# Side-chain recognition between a nanobody and a STAS domain protein

The target is a STAS domain-containing protein from Acidihalobacter.

Target sequence: MDIVAERQGDRMQLSLMGDLDIYGVADIHAHLASALDEAATVSLDLSRVENVDAAGIQLLMAVKREAGHRDKTFALIHHSACVIEAIELCQLERFFGDPLVLRPAAGRRT

Starting nanobody, numbered sequentially rather than by an antibody scheme: QVQLVETGGGLVQPGGSLRLSCTASGFTVSDLIMTWYRQAPGKQRELVAVIFPFLDMANYTDSVRGRFTISRDNTKNMVYLQMNSLKPEDTAVYYCNVLSGSSWGQGTQVTVSS

A model of the two together, with the target as the first chain:
């Protein structure tokens, strides 16, 4: 699991690459908690998340709750297909509140 | 100040059970993601279980799933690890912590010997 952060003023965007699972939750949480310390708005780009398990989803729920307790914004953006499937399967769309935007087809395909 | 004290370790035969306890002082565990880690001699510390603050949702690594149960008692500010069907490969020093925490207690030794 690789994590890249980009700060712009009082906003930070983190990008996850690889697996969002029980083996990565400690490292991912450390980066997200640090980002919430430094910024009022943290966005997490999920476009390169290749696999996700229940512990990964539970971590995102916990960070969303942590941000809310601190009056900060934690938003999920650019969900990959596996993440969309997990959120829909667990019926967590309203809990997170971020749009699950269908990716544009690579041109219209037959 | 902030302290985590692990107890309940010991020597047990394969197939046996132990219940570990973690007493937290200087902070409250009820709103935190709490974990159990273990470290065998010559190996890196590894996560084995996590418990989340809402609905006490828990998760486990594959090596312990179905055998270990993490739980907590918020009224006592304690976290537990129930370990059943113990195997020699479970031999390690066990630590509790906050997820991503950098401060560690002394741990409690679990030895599973045939």
């Amino acid at each position: 699991m690789d994590i890249v952060a980009e700060r712009q003023g009082d906003r930070m965007q983190l990008s996850l690459m690889g697996d969002l699972d029980i083996y990565g939750v400690a490292d991912i949480h450390a980066h997200l908690a640090s980002a919430l310390d430094e910024a009022a708005t943290v966005s997490l780009d999920l476009s390169r998340v290749e696999n996700v398990d229940a512990a990964g989803i539970q971590l995102l729920m916990a960070v969303k709750r942590e941000a809310g307790h601190r009056d900060k914004t934690f938003a999920l953006i650019h969900h990959s297909a596996c993440v969309i499937e997990a959120i829909e399967l667990c019926q967590l769309e309203r809990f997170f509140g971020d749009p699950l935007v269908l990716r544009p087809a690579a041109g219209r395909r037959t | 100040q902030v302290q985590l004290v692990e107890t309940g370790g010991g020597l047990v035969q394969p197939g046996g059970s132990l219940r570990l306890s973690c007493t937290a002082s200087g902070f409250t565990v009820s709103d935190l993601i709490m974990t159990w880690y273990r470290q065998a001699p010559g190996k890196q510390r590894e996560l084995v279980a996590v418990i989340f603050p809402f609905l006490d949702m828990a998760n486990y690594t594959d090596s312990v799933r179905g055998r270990f149960t993490i739980s907590r008692d918020n009224t006592k500010n304690m976290v537990y690890l129930q370990m059943n069907s113990l195997k020699p490969e479970d031999t390690a020093v066990y630590y509790c912590n906050v997820l991503s925490g950098s401060s560690w207690g002394q741990g409690t030794q679990v030895t599973v010997s045939s």

All structures and binding outcomes here are computational predictions, and none comes from an assay.

## 1. F52Y/A58T

In the binder's CDR2, F52 rests against target Q58, L59 and A62, while A58 only grazes target Q58. Set against the parent sequence, the variant is predicted to bind far more weakly. No reliable complex emerges. Tyrosine may push a hydroxyl into a largely nonpolar patch, but threonine's branching could also be responsible.

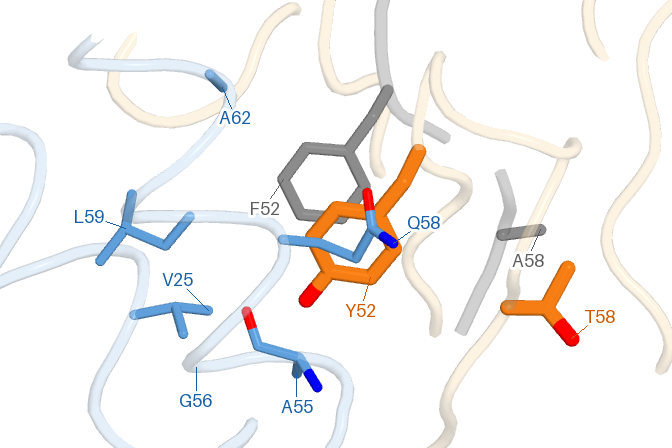
F52Y/A58T near target Q58, L59 and A62, with old side chains gray, new ones orange and target residues blue. The close-ups each come from a single predicted structure, whose polar contacts are dashed; only those that persist from model to model count as bonds in the text.

## 2. M57Q/L99Y

Binder M57 lies along target Q58 and M61, and L99 in CDR3 meets target V25, A26 and H29. These mutations sharply reduce predicted binding, leaving the binder's placement uncertain. Both add polarity to nonpolar contacts, which may be costly.

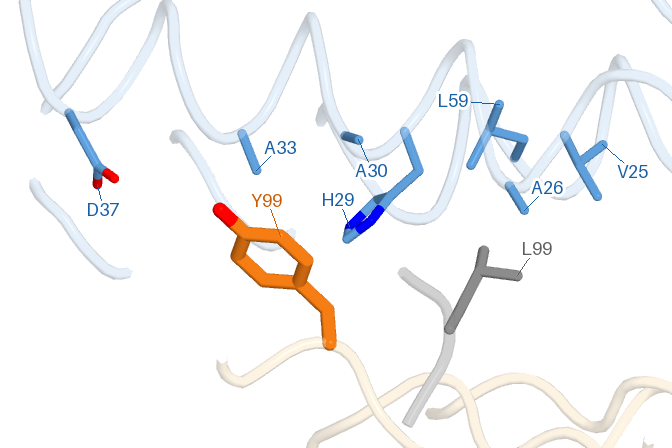
L99Y overlaid on the parent pose, near target V25, A26 and H29.

## 3. I33L/F52I

I33 in CDR1 touches target A62, which it shares with binder F52. The computed result is much weaker binding, with no dependable pose. Isoleucine at 52 may cover less of the target than the flat ring, though the mutations cannot be separated here.

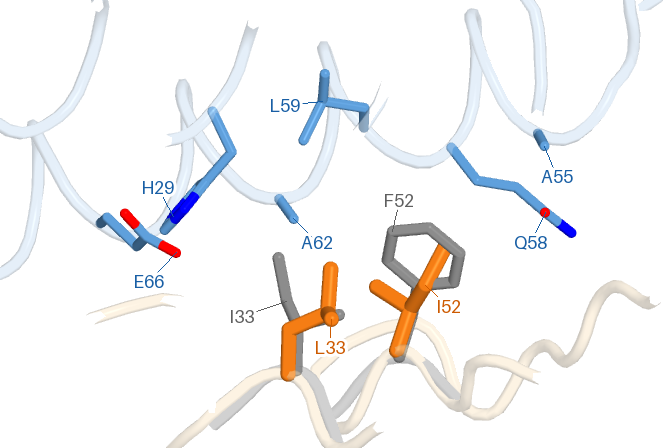
I33L/F52I overlaid on the parent pose, near target Q58, L59 and A62.

## 4. D31N/S100Y

Binder D31 forms a salt bridge with target R65. Binder S100 hydrogen-bonds to target H29 and the A26 backbone, and touches A30. Compared with the parent sequence, predicted binding is far inferior, and the docking is unresolved. Asparagine removes the charge, while tyrosine may crowd a site that accommodates serine.

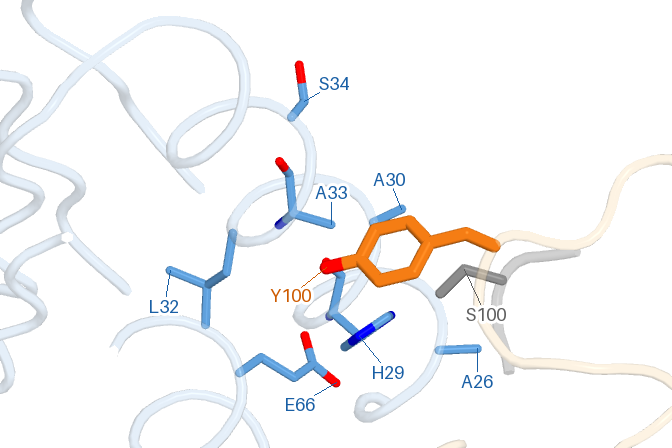
S100Y overlaid on the parent pose, near target A26, H29 and A30.

## 5. I33P/F52L

The mutations replace two binder residues that converge on target A62. They greatly reduce modelled binding, and no clear arrangement appears. Proline may distort the backbone, and leucine keeps the hydrophobicity of F52 without its broad face.

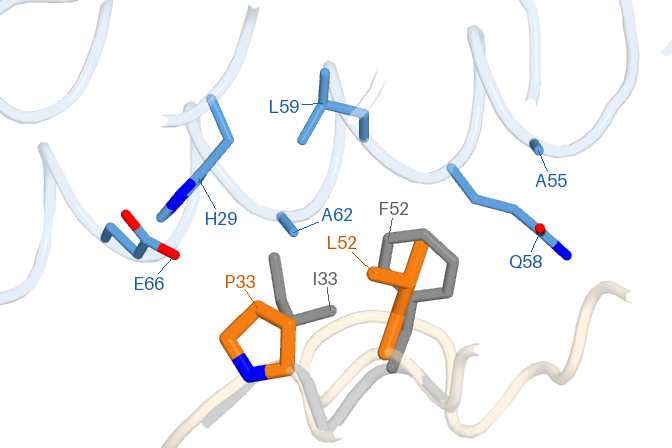
I33P/F52L overlaid on the parent pose, near target Q58, L59 and A62.

## 6. D31Q/S100W

This variant again alters the binder's salt bridge to target R65 and its hydrogen bonds to target A26 and H29. The calculation gives much weaker binding and no trustworthy complex. As in variant 4, a neutral amide accompanies a bulky ring, so lost charge and crowding remain equally plausible causes.

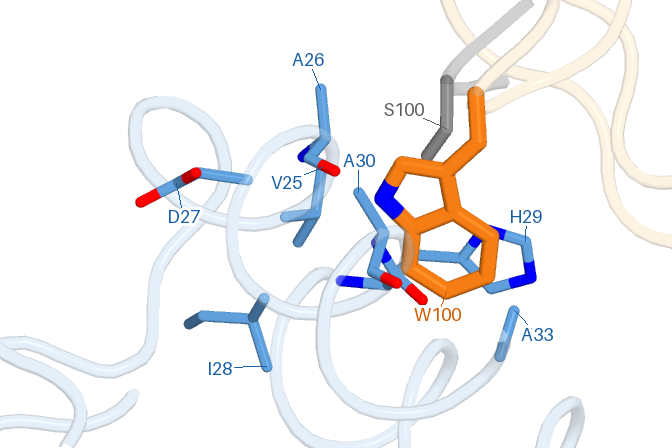
S100W overlaid on the parent pose, near target A26, H29 and A30.

## 7. I33R/F54I

Binder I33 contacts target A62, and F54 in CDR2 spans target M61, A62 and R65. Against the parent sequence, predicted binding proves far poorer, without a settled pose. Arginine may be hard to bury beside an alanine, and isoleucine gives up an aromatic surface next to target R65.

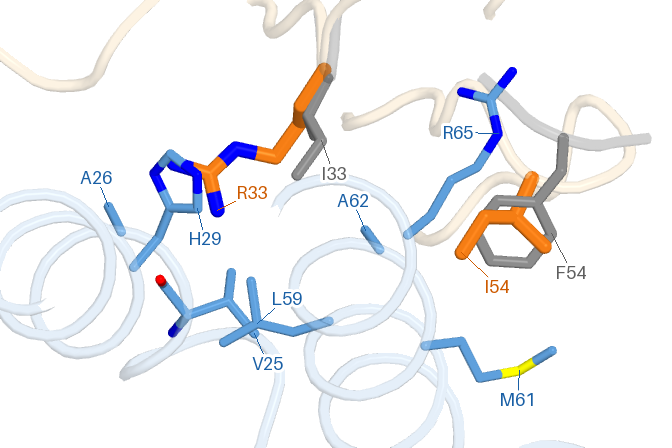
I33R/F54I overlaid on the parent pose, near target M61, A62 and R65.

## 8. I33L/M57L

Binder I33 touches target A62, while M57 covers target Q58 and M61. The pair greatly boosts predicted binding, and the variant becomes the parent sequence.

The pose shifts. L33 now meets target V25, A26 and H29, while L57 keeps the methionine's partners. Binder F52 gains target V25 and A55, and framework L47 gains target Y23. Binder D31 loses its salt bridge, and F54 leaves target M61 and A62.

Better nonpolar packing around target V25 probably outweighs these losses, although neither leucine can claim the credit alone. I33L also appeared in variant 3, so its effect depends on the accompanying mutation.

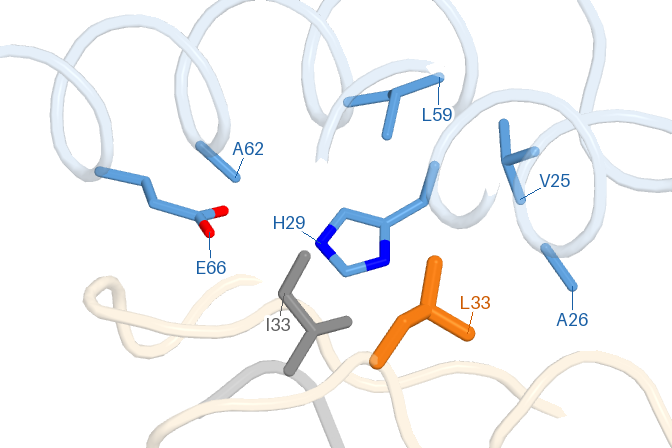
I33L near target V25, A26, H29 and A62.

## 9. F52Y/A58T

In the new parent sequence, F52 contacts target V25, A55, Q58, L59 and A62, and the backbone of binder A58 hydrogen-bonds to target Q58. The repeated pair is computed to bind much more weakly, with no credible docking. The ring's mostly nonpolar surroundings may offer a hydroxyl no partner, though threonine again confounds the comparison.

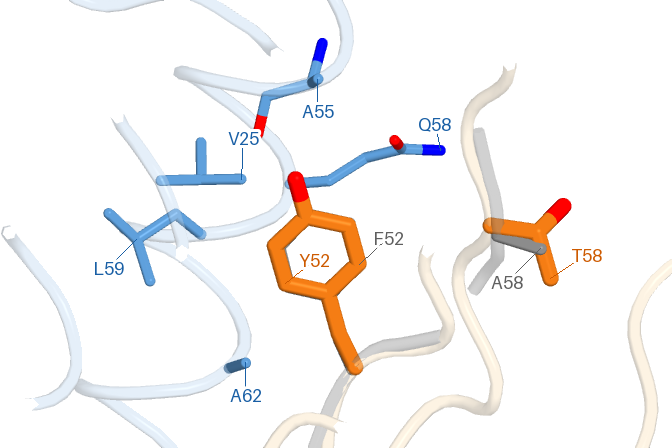
F52Y/A58T overlaid on the parent pose, near target V25, A55, Q58 and L59.

## 10. V50A/F52Y

Binder V50 touches target I22 and V25, the latter shared with F52. Predicted binding falls far below that of the parent sequence, and the binder's position is undetermined. Alanine could leave a cavity. F52Y has now fared badly with two different companions, which casts suspicion on the hydroxyl without isolating it.

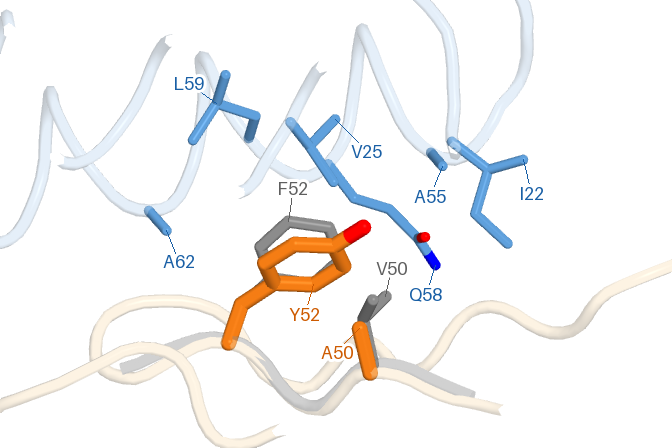
V50A/F52Y overlaid on the parent pose, near target I22, V25 and L59.

## 11. L33E/L57I

Binder L33 sits against target V25, A26 and H29, and L57 against target Q58 and M61. The mutations strongly reduce expected binding and yield no convincing complex. Burying a carboxylate beside valine and alanine is probably costly, and isoleucine's earlier branch point may also fit poorly.

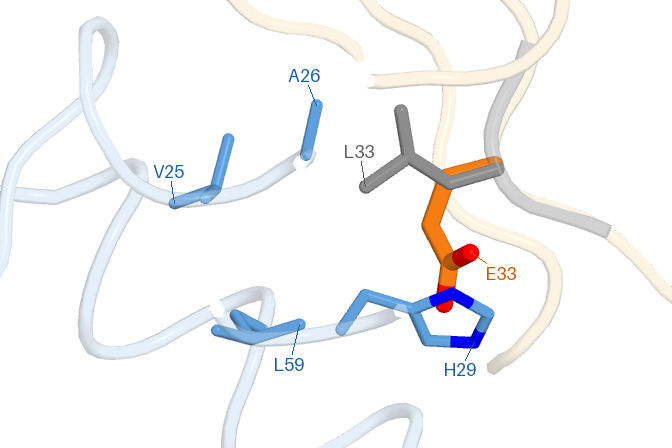
L33E overlaid on the parent pose, near target V25, A26 and H29.

## 12. P53K/N59V

Binder P53 contacts target H29 and A62. Binder N59 lies against target I22 and A55 and hydrogen-bonds to Q58. The prediction is much weaker binding, with an uncertain pose. Valine cannot make a side-chain hydrogen bond, and lysine replaces a compact ring that may shape CDR2.

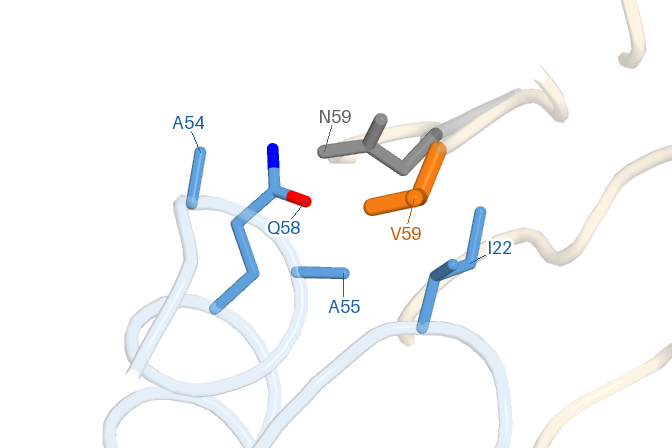
N59V overlaid on the parent pose, near target I22, A55 and Q58.

## 13. L32M/F54Y

L32 in CDR1 only brushes target H29, while binder F54 now lies against target R65, E66 and H69. Set against the parent sequence, the variant shows superior predicted binding, and both mutations are carried forward.

Y54 keeps the same partners, and M32 makes no persistent target contact. A hydroxyl may suit these polar neighbours, but no new hydrogen bond is evident and methionine could act indirectly. The contacts alone do not explain the gain.

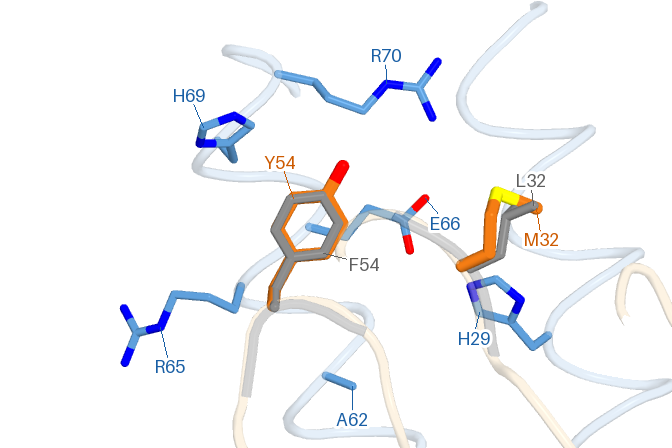
L32M/F54Y near target H29, R65, E66 and H69.

## 14. Y54F/L55G

Binder Y54 meets target R65, E66 and H69, and neighbouring L55 rests on target M61 and R65. These mutations greatly reduce predicted binding. F54 retains only target E66 and H69, and G55 has no lasting contact. Because phenylalanine at 54 served in earlier parent sequences, losing the leucine's packing is a plausible major cost.

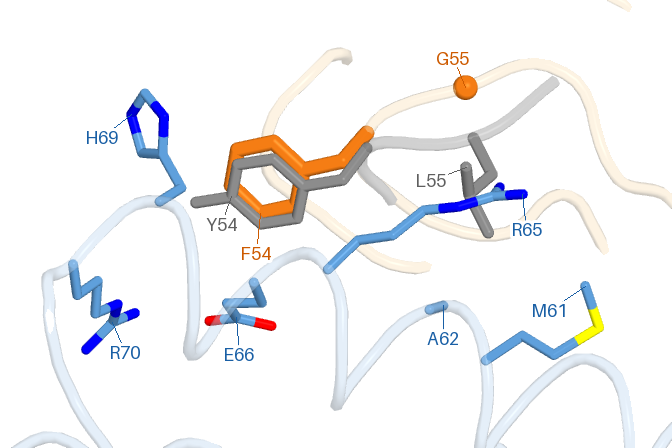
Y54F/L55G near target M61, R65, E66 and H69.

## 15. P53D/Y54F

Binder P53 touches target H29 and A62, beside the Y54 contact with target R65, E66 and H69. Computed binding is much weaker.

D53 forms a salt bridge with target R65, and F54 moves to target M61, R65 and F95. Binder L33, T61 and L99 gain target A62, I22 and V25, respectively. However, binder L33 loses target A26, L47 loses Y23, and F52 loses V25. The new ion pair apparently cannot compensate for the rearranged packing.

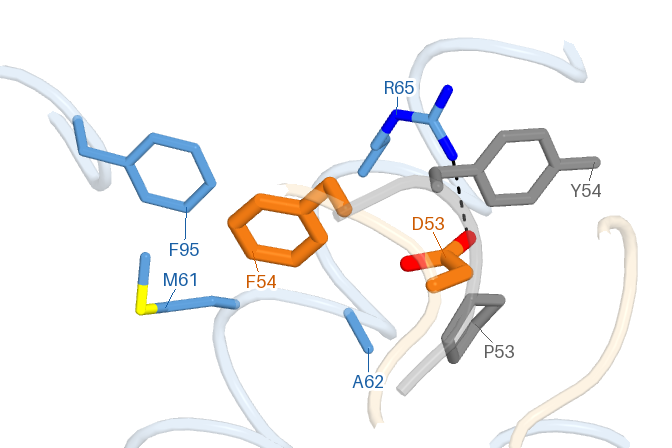
P53D/Y54F near target M61, R65 and F95, with the old binder overlaid on the new pose.

## 16. L33W/Y54L

Binder L33 covers target V25, A26 and H29, while Y54 covers target R65, E66 and H69. Relative to the parent sequence, predicted binding is far inferior, and no firm pose results. Tryptophan may overfill the first site, while leucine removes both ring and hydroxyl from the second.

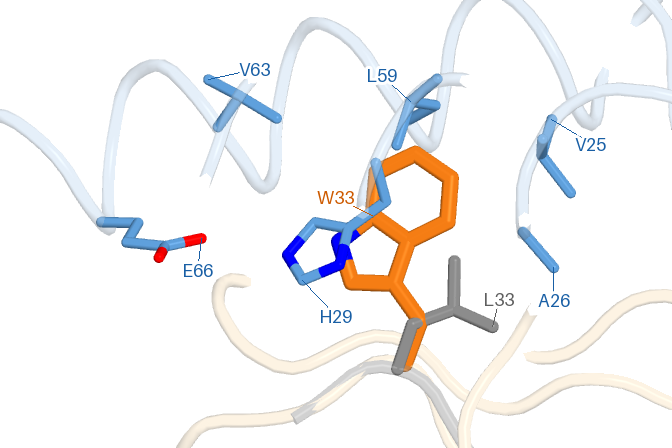
L33W overlaid on the parent pose, near target V25, A26 and H29.

## 17. Y54W/S100L

Binder Y54 lies against target R65, E66 and H69, and S100 now touches only target A26. The pair sharply lowers modelled binding and leaves the complex ill-defined. Both side chains grow, so crowding is possible at either site.

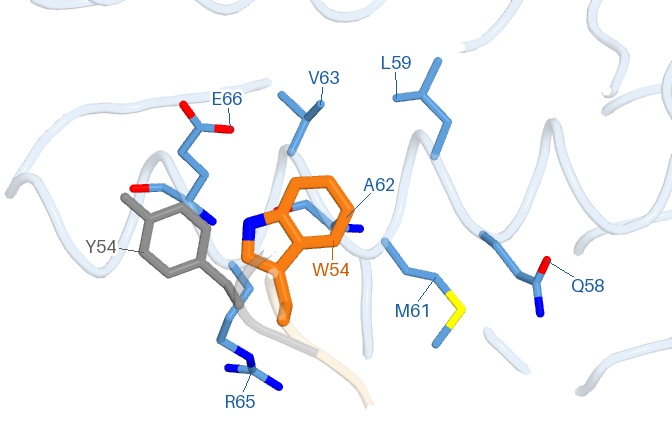
Y54W overlaid on the parent pose, near target A62, R65 and E66.

## 18. Y54Q/N59Y

Binder Y54 supplies the ring beside target R65, while N59 touches target I22 and A55 and hydrogen-bonds to Q58. Much weaker binding is computed, with no reliable placement. Glutamine offers polarity without a ring, and tyrosine may be too long to reproduce asparagine's hydrogen bond.

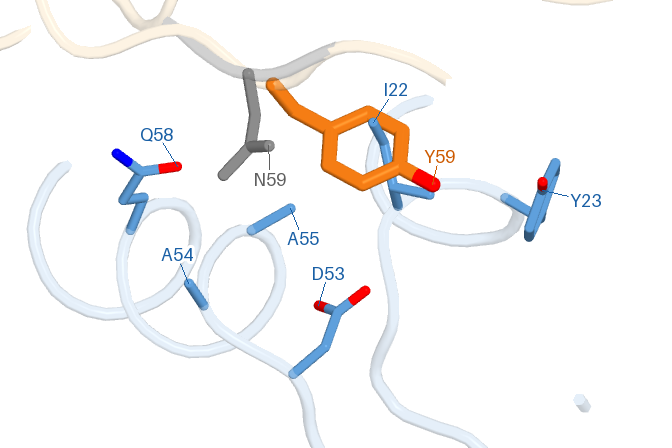
N59Y overlaid on the parent pose, near target I22, A55 and Q58.

## 19. L55E/A58M

Binder L55 rests on target M61 and R65, and A58 bonds through its backbone to target Q58. Against the parent sequence, the variant is predicted to bind far less well.

M58 preserves the backbone bond. E55 contacts target R65 and forms a salt bridge with it, but no longer reaches M61. Binder L57 also loses target M61, and Y54 loses R65. As in variant 15, an added ion pair seems a poor exchange for lost packing.

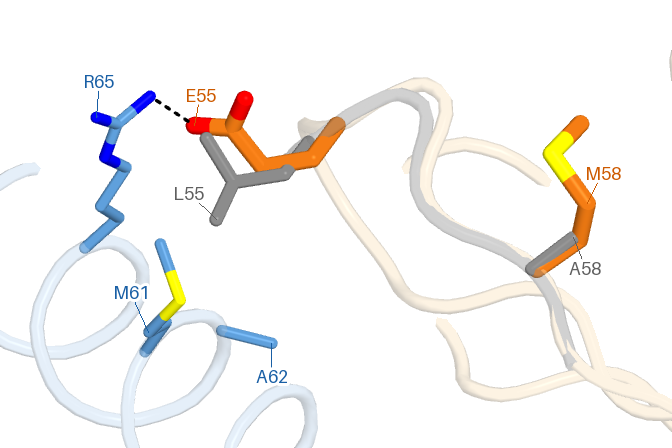
L55E/A58M near target M61, A62 and R65.

## The resulting design

The best design is variant 13, which carries L32M/I33L/F54Y/M57L. It is predicted to bind far better than the starting nanobody, and its interface is modelled with moderate confidence.

Final sequence: QVQLVETGGGLVQPGGSLRLSCTASGFTVSDMLMTWYRQAPGKQRELVAVIFPYLDLANYTDSVRGRFTISRDNTKNMVYLQMNSLKPEDTAVYYCNVLSGSSWGQGTQVTVSS

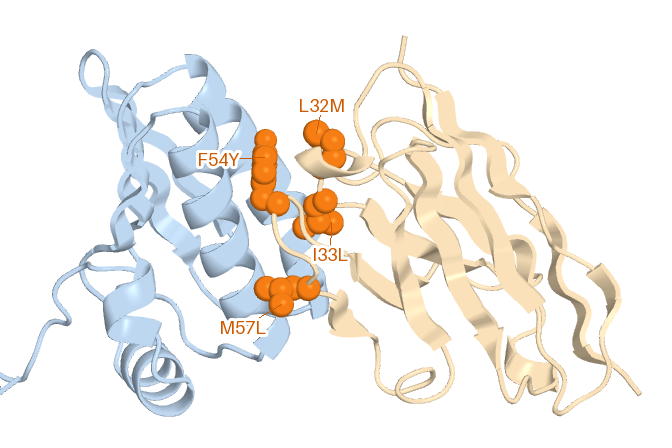
The final complex, with the target pale blue, the binder pale orange and side chains that differ from the start shown as orange spheres.

## What the target wants from a binder

The predictions favor close, largely nonpolar packing against the target's helices, mostly through CDR2. Binder F52 is central, reaching target V25, A55, Q58, L59 and A62. Around it, the models favor leucine at binder 33 against target V25, A26 and H29, leucines at 55 and 57 over target M61, and compact P53. Binder L47, V50 and T61 extend the interface over target I22, Y23 and V25.

Polar groups are favored at particular places: tyrosine at binder 54 beside target R65, E66 and H69, asparagine at 59 bonding to target Q58, and a small serine at 100 against target A26. The backbone of binder 58 also bonds to target Q58.

The predictions disfavor replacing binder F52, putting charge, proline or tryptophan at 33, enlarging 100, and trading packing for a salt bridge to target R65. Every variant changes two residues, so these single-position preferences remain inferences.